# Antibody substitutions against a bacterial nucleotidyl transferase domain

The target is a bacterial protein containing a polymerase nucleotidyl transferase domain.

Target sequence: MDRTLALDILRKSQPALRQRGVRRAALFGSVARGNHRPDSDIDIMIEIDPDAHVTVFDYADLKDYIAGLFDRPVDVVNRAQLKPQVAPTAVADAIYAF

The binder is an antibody Fv, numbered sequentially along each chain.

Starting sequences: VH: QVQLQQSGPGLVKPSGTLSLTCAVSGASISSNAEHSWVRQSPGRGLEWIGGIYSKGDSFYSPSLKSRVTMSVDQPKNQFSLHLTSVTAADTAVYYCARLDIYSVYWGQGTLVTVSS VL: DIQLTQSPSSLSVSVGDRVTITCRASQAIRRKLAWYQQKPGKAPKLLLYAASILQSGVPSRFSGSGSGTDFTLTISSLQPEDFATYYCQHGDSLGFFGGGTKVEIK

Co-folded model of the target and the binder:
Amino acid sequence: MDRTLALDILRKSQPALRQRGVRRAALFGSVARGNHRPDSDIDIMIEIDPDAHVTVFDYADLKDYIAGLFDRPVDVVNRAQLKPQVAPTAVADAIYAF
Amino acid sequence: QVQLQQSGPGLVKPSGTLSLTCAVSGASISSNAEHSWVRQSPGRGLEWIGGIYSKGDSFYSPSLKSRVTMSVDQPKNQFSLHLTSVTAADTAVYYCARLDIYSVYWGQGTLVTVSS
Amino acid sequence: DIQLTQSPSSLSVSVGDRVTITCRASQAIRRKLAWYQQKPGKAPKLLLYAASILQSGVPSRFSGSGSGTDFTLTISSLQPEDFATYYCQHGDSLGFFGGGTKVEIK
Repeated sequence: MDRTLALDILRKSQPALRQRGVRRAALFGSVARGNHRPDSDIDIMIEIDPDAHVTVFDYADLKDYIAGLFDRPVDVVNRAQLKPQVAPTAVADAIYAF
Repeated sequence: QVQLQQSGPGLVKPSGTLSLTCAVSGASISSNAEHSWVRQSPGRGLEWIGGIYSKGDSFYSPSLKSRVTMSVDQPKNQFSLHLTSVTAADTAVYYCARLDIYSVYWGQGTLVTVSS
Repeated sequence: DIQLTQSPSSLSVSVGDRVTITCRASQAIRRKLAWYQQKPGKAPKLLLYAASILQSGVPSRFSGSGSGTDFTLTISSLQPEDFATYYCQHGDSLGFFGGGTKVEIK
């Protein structure tokens, strides 16, 4: 799946993602860099609205929703949960859909 | 690691007020999370009493809402339960709980007996 | 209000047995079901959520399945530390709990 198609899917899903507490969503990893293999997972980074009530139960539903948007395996990462050593690189690679 | 520590009296007279406090460590009570009270008795099982959300909204069980208030003490990182007009039916183990994006965390439990 | 009915209410089992506990919701709740373990004198502990997702630190012998109204918790080979009471809960909030299933030594 190329980067442009993946971004378009996320952009079209913005109303549903915002309703589920997502403030921002981005591609990162090999698909965002354009050096992915055909079998690469889609790496998606999200930022949760600090005013949203998102519990562990809601987060599980959110990850299922995002995974269902693509016909490839998806790895969803919450930006707030990135380790300090990893976060600068992941954010630098990110291409935000919204 | 998030930990919840309960305090408060274990004996309350009928018609009195049950008051319990839960101290949170390892996380801010102001963070985006639900802080709740749950009680457990042989006749009722586990029963959610109510909760306070990060924006200050309170939500109480319909069966208890006329007798329940909850409050937050942000400087102490604590939240509290007050249940008025208690009867023997309110005898239970009371738990505080926190529900956030990572997990559900529980206090150690406090047996509260309503007796003369 | 969603009501959860657990069965059985108790069972007597031996170490190594496969244990199956069911939870039925009064209306469809998709996969919004959580399972808790509670040992005597202790608070409940989250085992699974979203019907089938293991909480961090929970042994892989625990599994969950179901969607809609019918849900199952399975312990593939019971260990001595698994004798406890198990509760299902509508995993949308700290709301409605099932009545519990006590798993006892035979």

The site comprises the target's D49–T55 loop, the following helical stretch from V56 to D64, and nearby I48, N78 and Q81. All structures and binding changes here are computed, and none is confirmed by measurement. Each design modifies the baseline, the best design so far.

## The heavy-chain loops

Heavy S54 grazes target H53, and heavy Y102 rests on target Q81. Is the target predicted to be bound less tightly after heavy S54Q/Y102D?

Prediction: No, about equally tightly, so the baseline stays. Heavy Q54 remains peripheral, while heavy D102 hydrogen-bonds to target Q81, perhaps compensating for the lost ring.

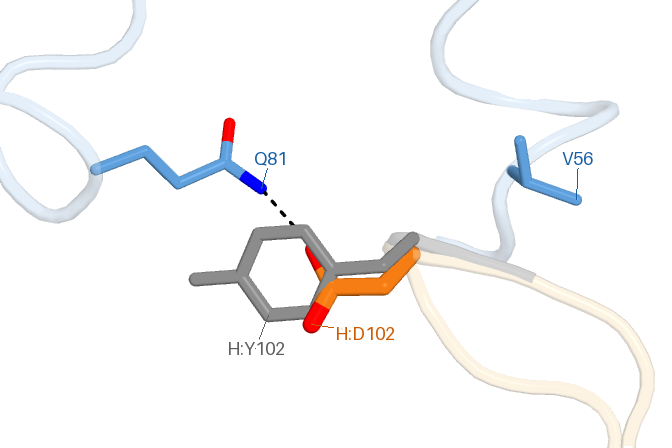
Heavy Y102D with target V56 and Q81, showing the old side chain in gray, the new in orange and the target in blue. The close-ups each come from a single predicted structure, whose polar contacts are dashed; some don't hold up in repeat predictions, and the text doesn't count them.

Heavy N32 hydrogen-bonds to the backbone of target P50 and A52, and light G91 brushes target F57. Does predicted binding rise after heavy N32I/light G91D?

Prediction: No, it falls. Heavy I32 packs against target D51, A52 and H53 without those bonds, and light D91 presses on target F57. Either may fit poorly, and the added acid may be unwelcome on this acidic helix.

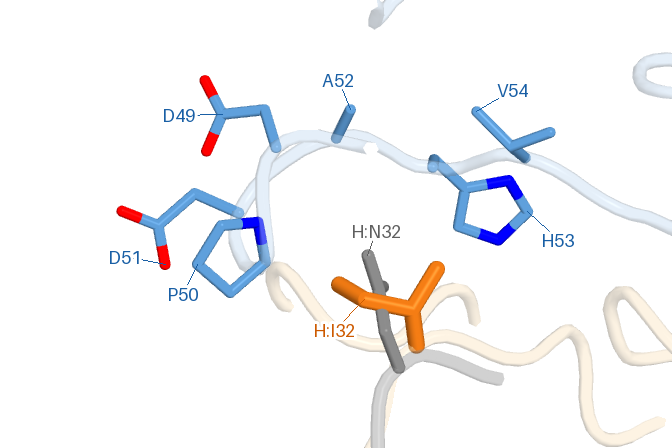
Heavy N32I beside target D49 through V54.

## The CDR3 loops and the helix

Light Q89 grazes target F57, and light D92 sits near another negative charge, target D58. Is light Q89N/D92E a better predicted binder than the baseline?

Prediction: Yes, it is better and becomes the baseline. Both new residues only skim target F57, and heavy I101 gains a backbone hydrogen bond with target V54. The close approach to target D58 disappears, so the longer glutamate may relieve repulsion.

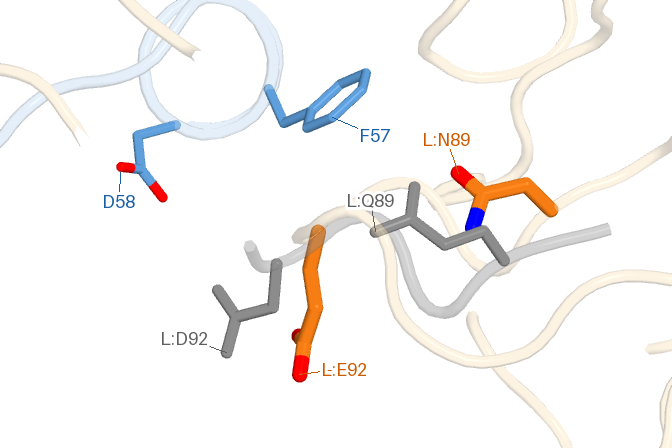
Light D92E and Q89N with target F57 and D58.

Heavy E34 brushes target H53, and heavy L99 lies against target T55 and F57. Claim: heavy E34D/L99F improves predicted binding. Agree or disagree?

Prediction: Disagree; it binds far worse. Heavy D34 packs against and hydrogen-bonds to target H53, and heavy F99 keeps leucine's partners. These contacts do not explain the drop, though the ring may be too bulky.

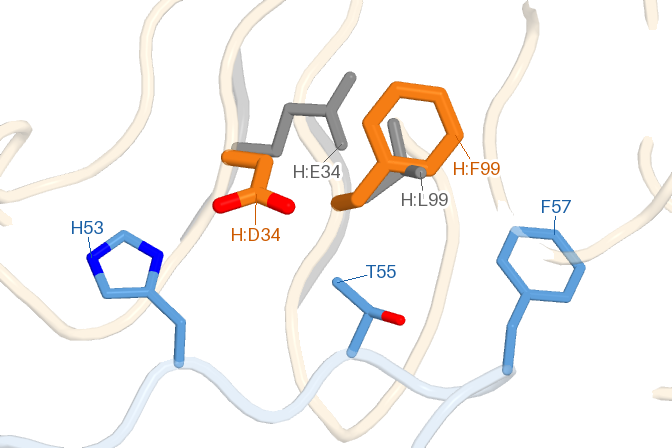
Heavy L99F and E34D with target H53, T55 and F57.

Heavy D100 shares a backbone hydrogen bond with target V56, and light E92 skims target F57. Does heavy D100K/light E92W loosen the predicted hold?

Prediction: Yes, greatly. The complex cannot be modelled reliably, so the new contacts are unknown. Charge reversal might disturb heavy CDR3, or tryptophan might crowd the helix.

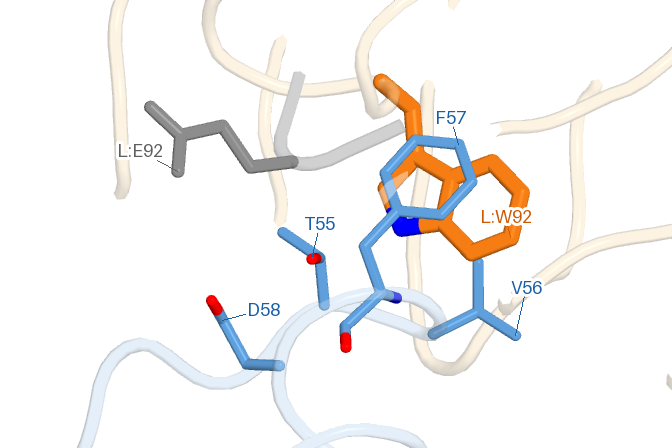
Light E92W laid onto the earlier design's pose, with target T55, V56, F57 and D58.

## The CDR1 loops and their partners

Heavy N32 now packs against target A52 and H53 and bonds to the A52 backbone; light G95 has no consistent contact. Does predicted binding rise after heavy N32T/light G95K?

Prediction: Yes, it rises, and both are carried forward. Heavy T32 nestles against target D51 and A52, while light K95 finds no consistent partner. Compact threonine may suit the loop, and added positive charge may suit the acidic site; neither is isolated.

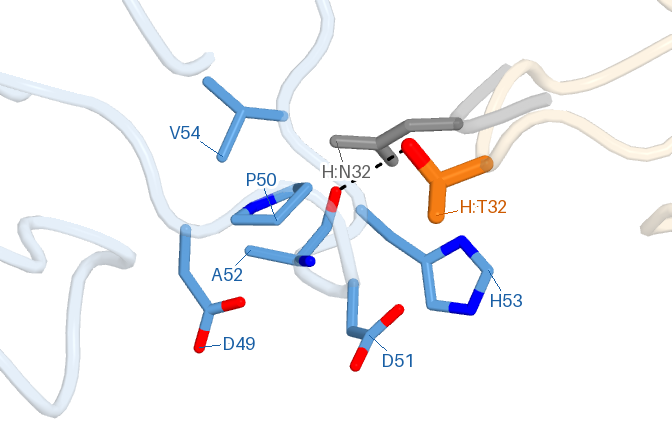
Heavy N32T beside target D49 through V54.

Heavy L99 contacts target T55 and F57, and light R31 forms a salt bridge with target D64. Would heavy L99S/light R31Y be the better predicted binder?

Prediction: No, it is poorer. Heavy S99 keeps target T55 but loses F57, as does light A34. Light Y31 hydrogen-bonds to target D61 and D64, and light R30 takes over the salt bridge. Reduced hydrophobic cover of target F57 is a plausible cost.

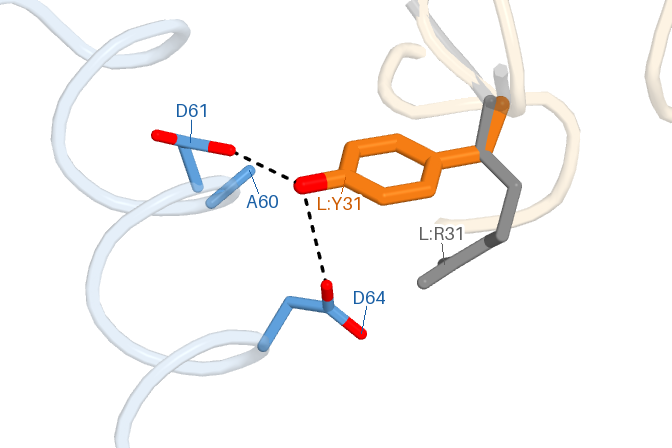
Light R31Y with target A60, D61 and D64.

Heavy T32 rests on target D51 and A52, and heavy S103 grazes target V56. Claim: heavy T32G/S103I improves predicted binding. Agree or disagree?

Prediction: Disagree; it binds worse. Heavy G32 only brushes target H53, heavy I103 stays marginal, and light A34 leaves target F57. New contacts from heavy A33 and Y102 apparently cannot replace the lost packing.

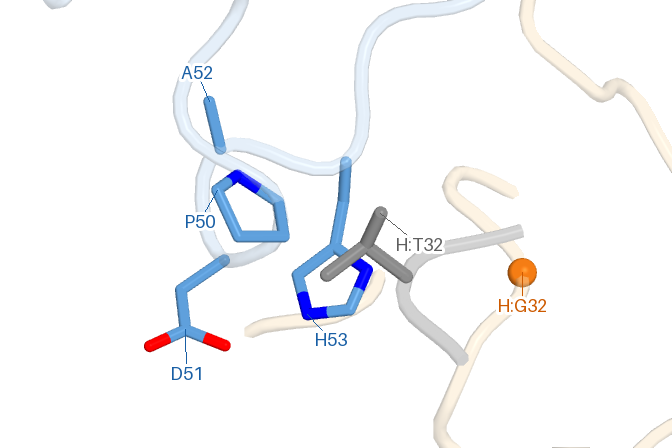
Heavy T32G with target P50, D51, A52 and H53.

Heavy S31 has no consistent contact, and light N89 skims target F57. Is the target predicted to be held less tightly after heavy S31G/light N89Q?

Prediction: No, more tightly, making this the baseline. Heavy G31 grazes target P50 and A52, and restored light Q89 still skims target F57. Heavy T32 shifts from target D51 to P50 and bonds backbone to backbone with target V54, which heavy I101 stops doing. Heavy K55 regains its starting salt bridge with target D51. Glycine's flexibility may let the loop settle.

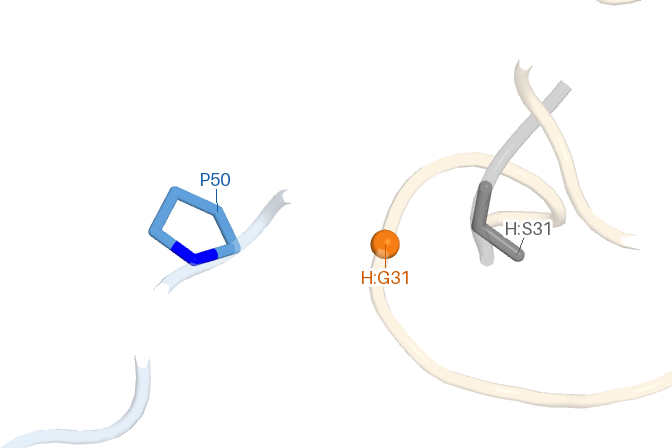
Heavy S31G with target P50.

## Heavy CDR2 and target H53

Heavy D57 packs against and hydrogen-bonds to target H53, while light R31 pairs with target D64. Does predicted binding rise after heavy D57N/light R31K?

Prediction: No, it falls. Heavy N57 loses its hold, light K31 scarcely reaches target D64, and light K32 stops packing on target D61. Though conservative, the substitutions remove aspartate's charge and arginine's reach, and either may matter.

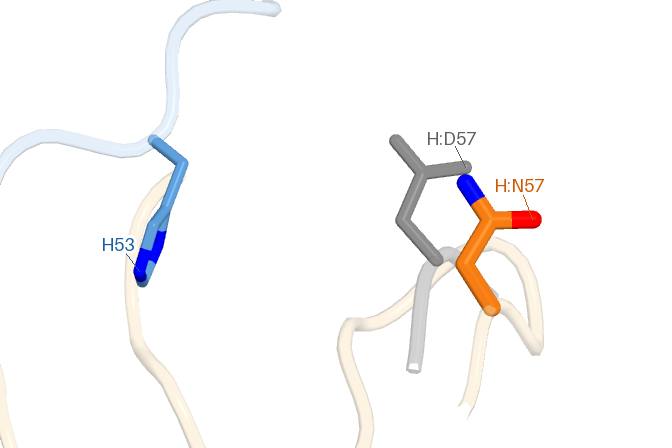
Heavy D57N with target H53.

Heavy T32 contacts target P50, A52 and V54, hydrogen-bonding to the V54 backbone; heavy Y53 leans on target H53. Is heavy T32I/Y53H predicted to outdo the baseline?

Prediction: No, it is a far poorer binder. Both new residues still pack against the loop, but the bonds to target V54 vanish, along with the heavy K55 salt bridge and heavy D57 hydrogen bond. Isoleucine, larger than threonine and lacking its hydroxyl, may shift the loop, though the histidine could contribute.

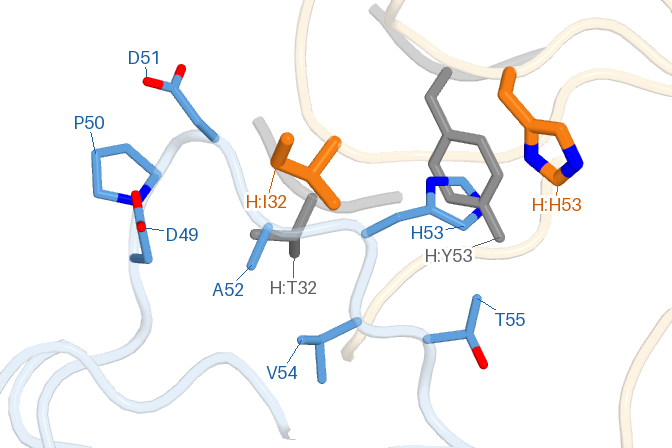
Heavy T32I and Y53H beside target D49 through T55.

Heavy D57 holds target H53, and light Y49, in the framework, rests on target V56. Claim: heavy D57Y/light Y49L improves predicted binding. Agree or disagree?

Prediction: Disagree; it binds worse. Light L49 reaches both target V56 and F57, but heavy Y57 has no lasting contact. Losing the hydrogen bond to target H53 is a likely cost.

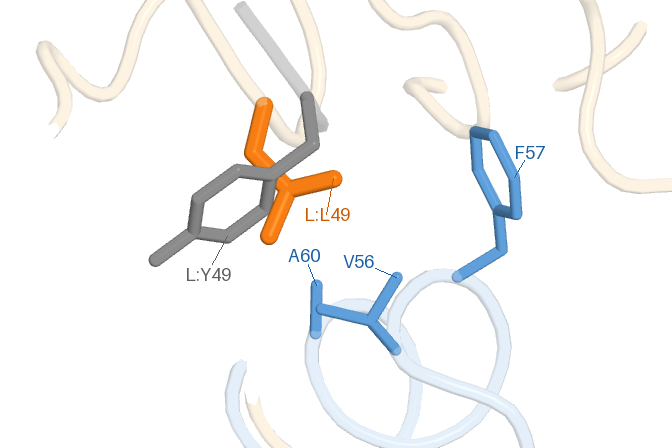
Light Y49L with target V56, F57 and A60.

Heavy Y53 and D57 both lie against target H53. Does heavy Y53L/D57S loosen the predicted hold?

Prediction: Yes, it loosens. Heavy L53 keeps its packing, but heavy S57 loses contact, perhaps being too short and uncharged. Heavy T32 slides toward target D51, giving up its backbone bond with target V54, and the heavy K55 salt bridge breaks.

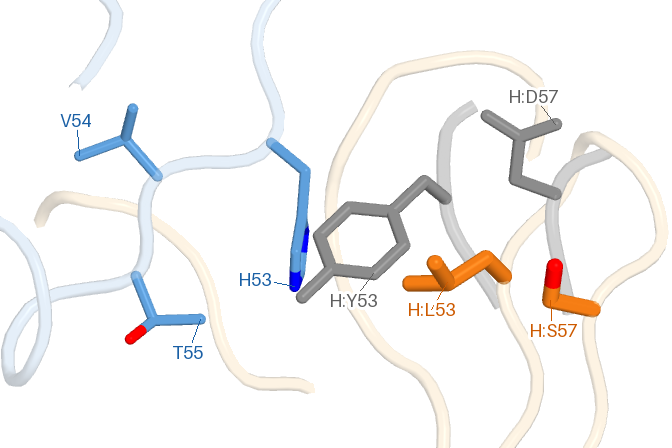
Heavy Y53L and D57S with target H53, V54 and T55.

## Around target F57

Heavy G31 grazes target P50 and A52; light K32 packs against target F57 and D61 and forms a salt bridge with target D58. Does predicted binding rise after heavy G31S/light K32G?

Prediction: No, it falls. Neither new residue keeps a consistent contact, and again heavy T32 and K55 lose their bonds to target V54 and D51. Lysine probably suits this spot because its stem covers the aromatic ring while its tip meets an acid, but reversing the glycine may also cost.

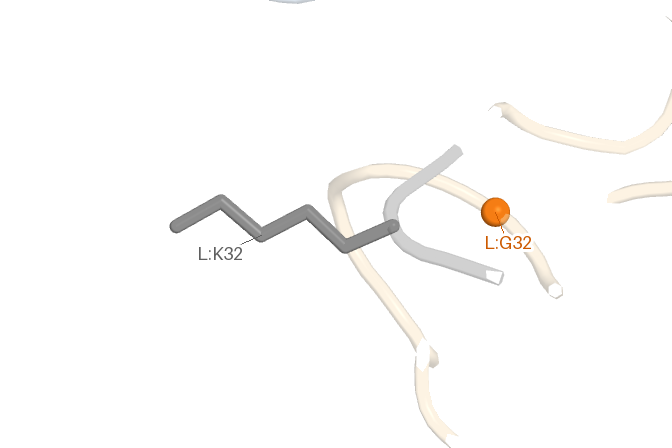
Light K32G with the old binder laid onto the new pose, and no target residue close enough to draw.

Heavy F59 brushes target H53, and heavy L99 contacts target T55 and F57. Is heavy F59Y/L99R the better predicted binder?

Prediction: No, it is much poorer. Heavy Y59 loses contact, while heavy R99 keeps leucine's partners. Heavy T32 loses its backbone bond with target V54, and heavy D57 its bond to target H53. A long, charged side chain may fit badly in this hydrophobic spot.

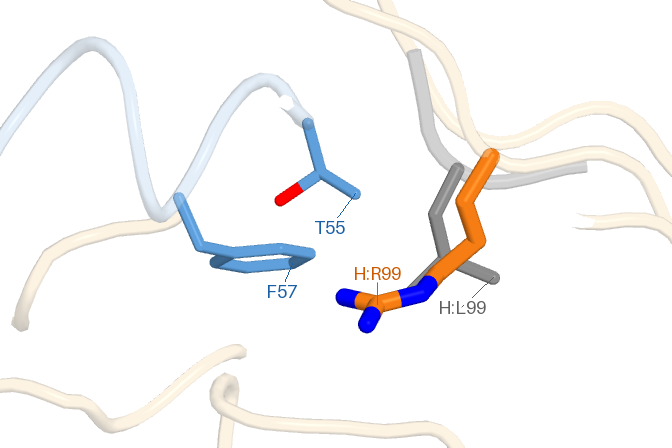
Heavy L99R with target T55 and F57.

Heavy D57 hydrogen-bonds to target H53, and light G91 skims target F57 and D58. Claim: heavy D57E/light G91L improves predicted binding. Agree or disagree?

Prediction: Disagree; it binds far worse. Heavy E57 keeps the charge yet only grazes target H53, suggesting that length matters too. Light L91 presses on target F57, as aspartate did, and may crowd it.

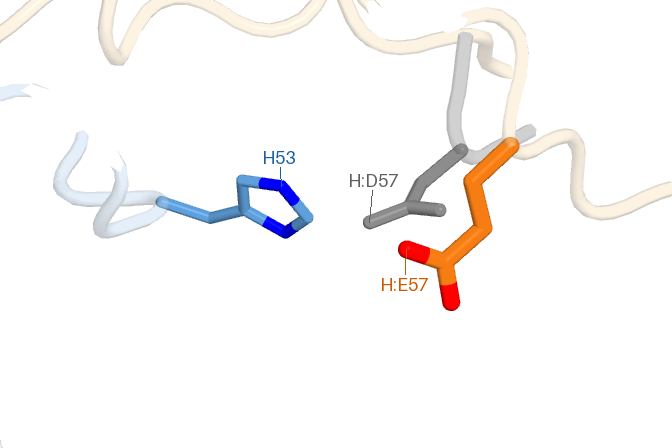
Heavy D57E with target H53.

Light L33 and Q89 each brush target F57. Is the target predicted to be bound less tightly after light L33W/Q89V?

Prediction: Yes, less tightly. Neither new residue holds a contact. Light L46 and S93 meet target F57 as light A34 leaves it, and light R30 loses its salt bridge with target D61. Position 33 usually points inward, so tryptophan may distort light CDR1.

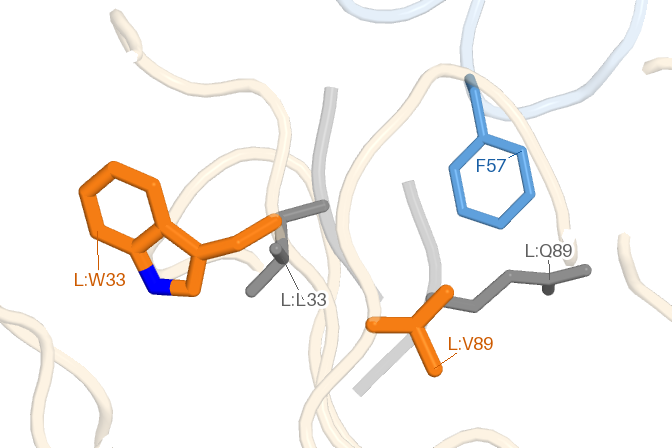
Light Q89V and L33W with target F57.

## What this target wants

The best design carries heavy S31G/N32T and light D92E/G95K, with light 89 back to glutamine. Its interface is modelled confidently, and it is predicted to bind far better than the start.

Final sequences: VH: QVQLQQSGPGLVKPSGTLSLTCAVSGASISGTAEHSWVRQSPGRGLEWIGGIYSKGDSFYSPSLKSRVTMSVDQPKNQFSLHLTSVTAADTAVYYCARLDIYSVYWGQGTLVTVSS VL: DIQLTQSPSSLSVSVGDRVTITCRASQAIRRKLAWYQQKPGKAPKLLLYAASILQSGVPSRFSGSGSGTDFTLTISSLQPEDFATYYCQHGESLKFFGGGTKVEIK

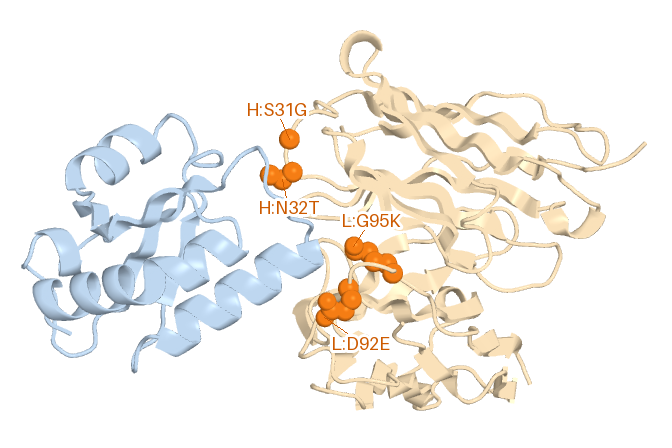
The whole final complex, with the target pale blue, the binder pale orange and side chains that differ from the start as orange spheres.

Substitutions come in pairs, so preferences at single positions are inferences. Along the target loop, the predictions favor flexible glycine at heavy 31 and small, polar threonine at heavy 32, bonding to the target V54 backbone. Heavy K55 pairs with target D51, while aromatic heavy Y53 and short, acidic heavy D57 hold target H53.

Around target F57, they favor a medium-sized hydrophobic leucine at heavy 99, with light K32, A34 and K95 also packing against the ring. Heavy D100 bonds to the target V56 backbone, and heavy I101 covers target V54 and Y59. Target D58, D61 and D64 call for long, basic side chains, supplied by light K32, R30 and R31 respectively. Heavy 54 and 102 appear more tolerant.

The predictions argue against isoleucine or glycine at heavy 32, replacing heavy D57 or L99, enlarging light G91, stripping basic residues from light CDR1, and placing an acid close to target D58.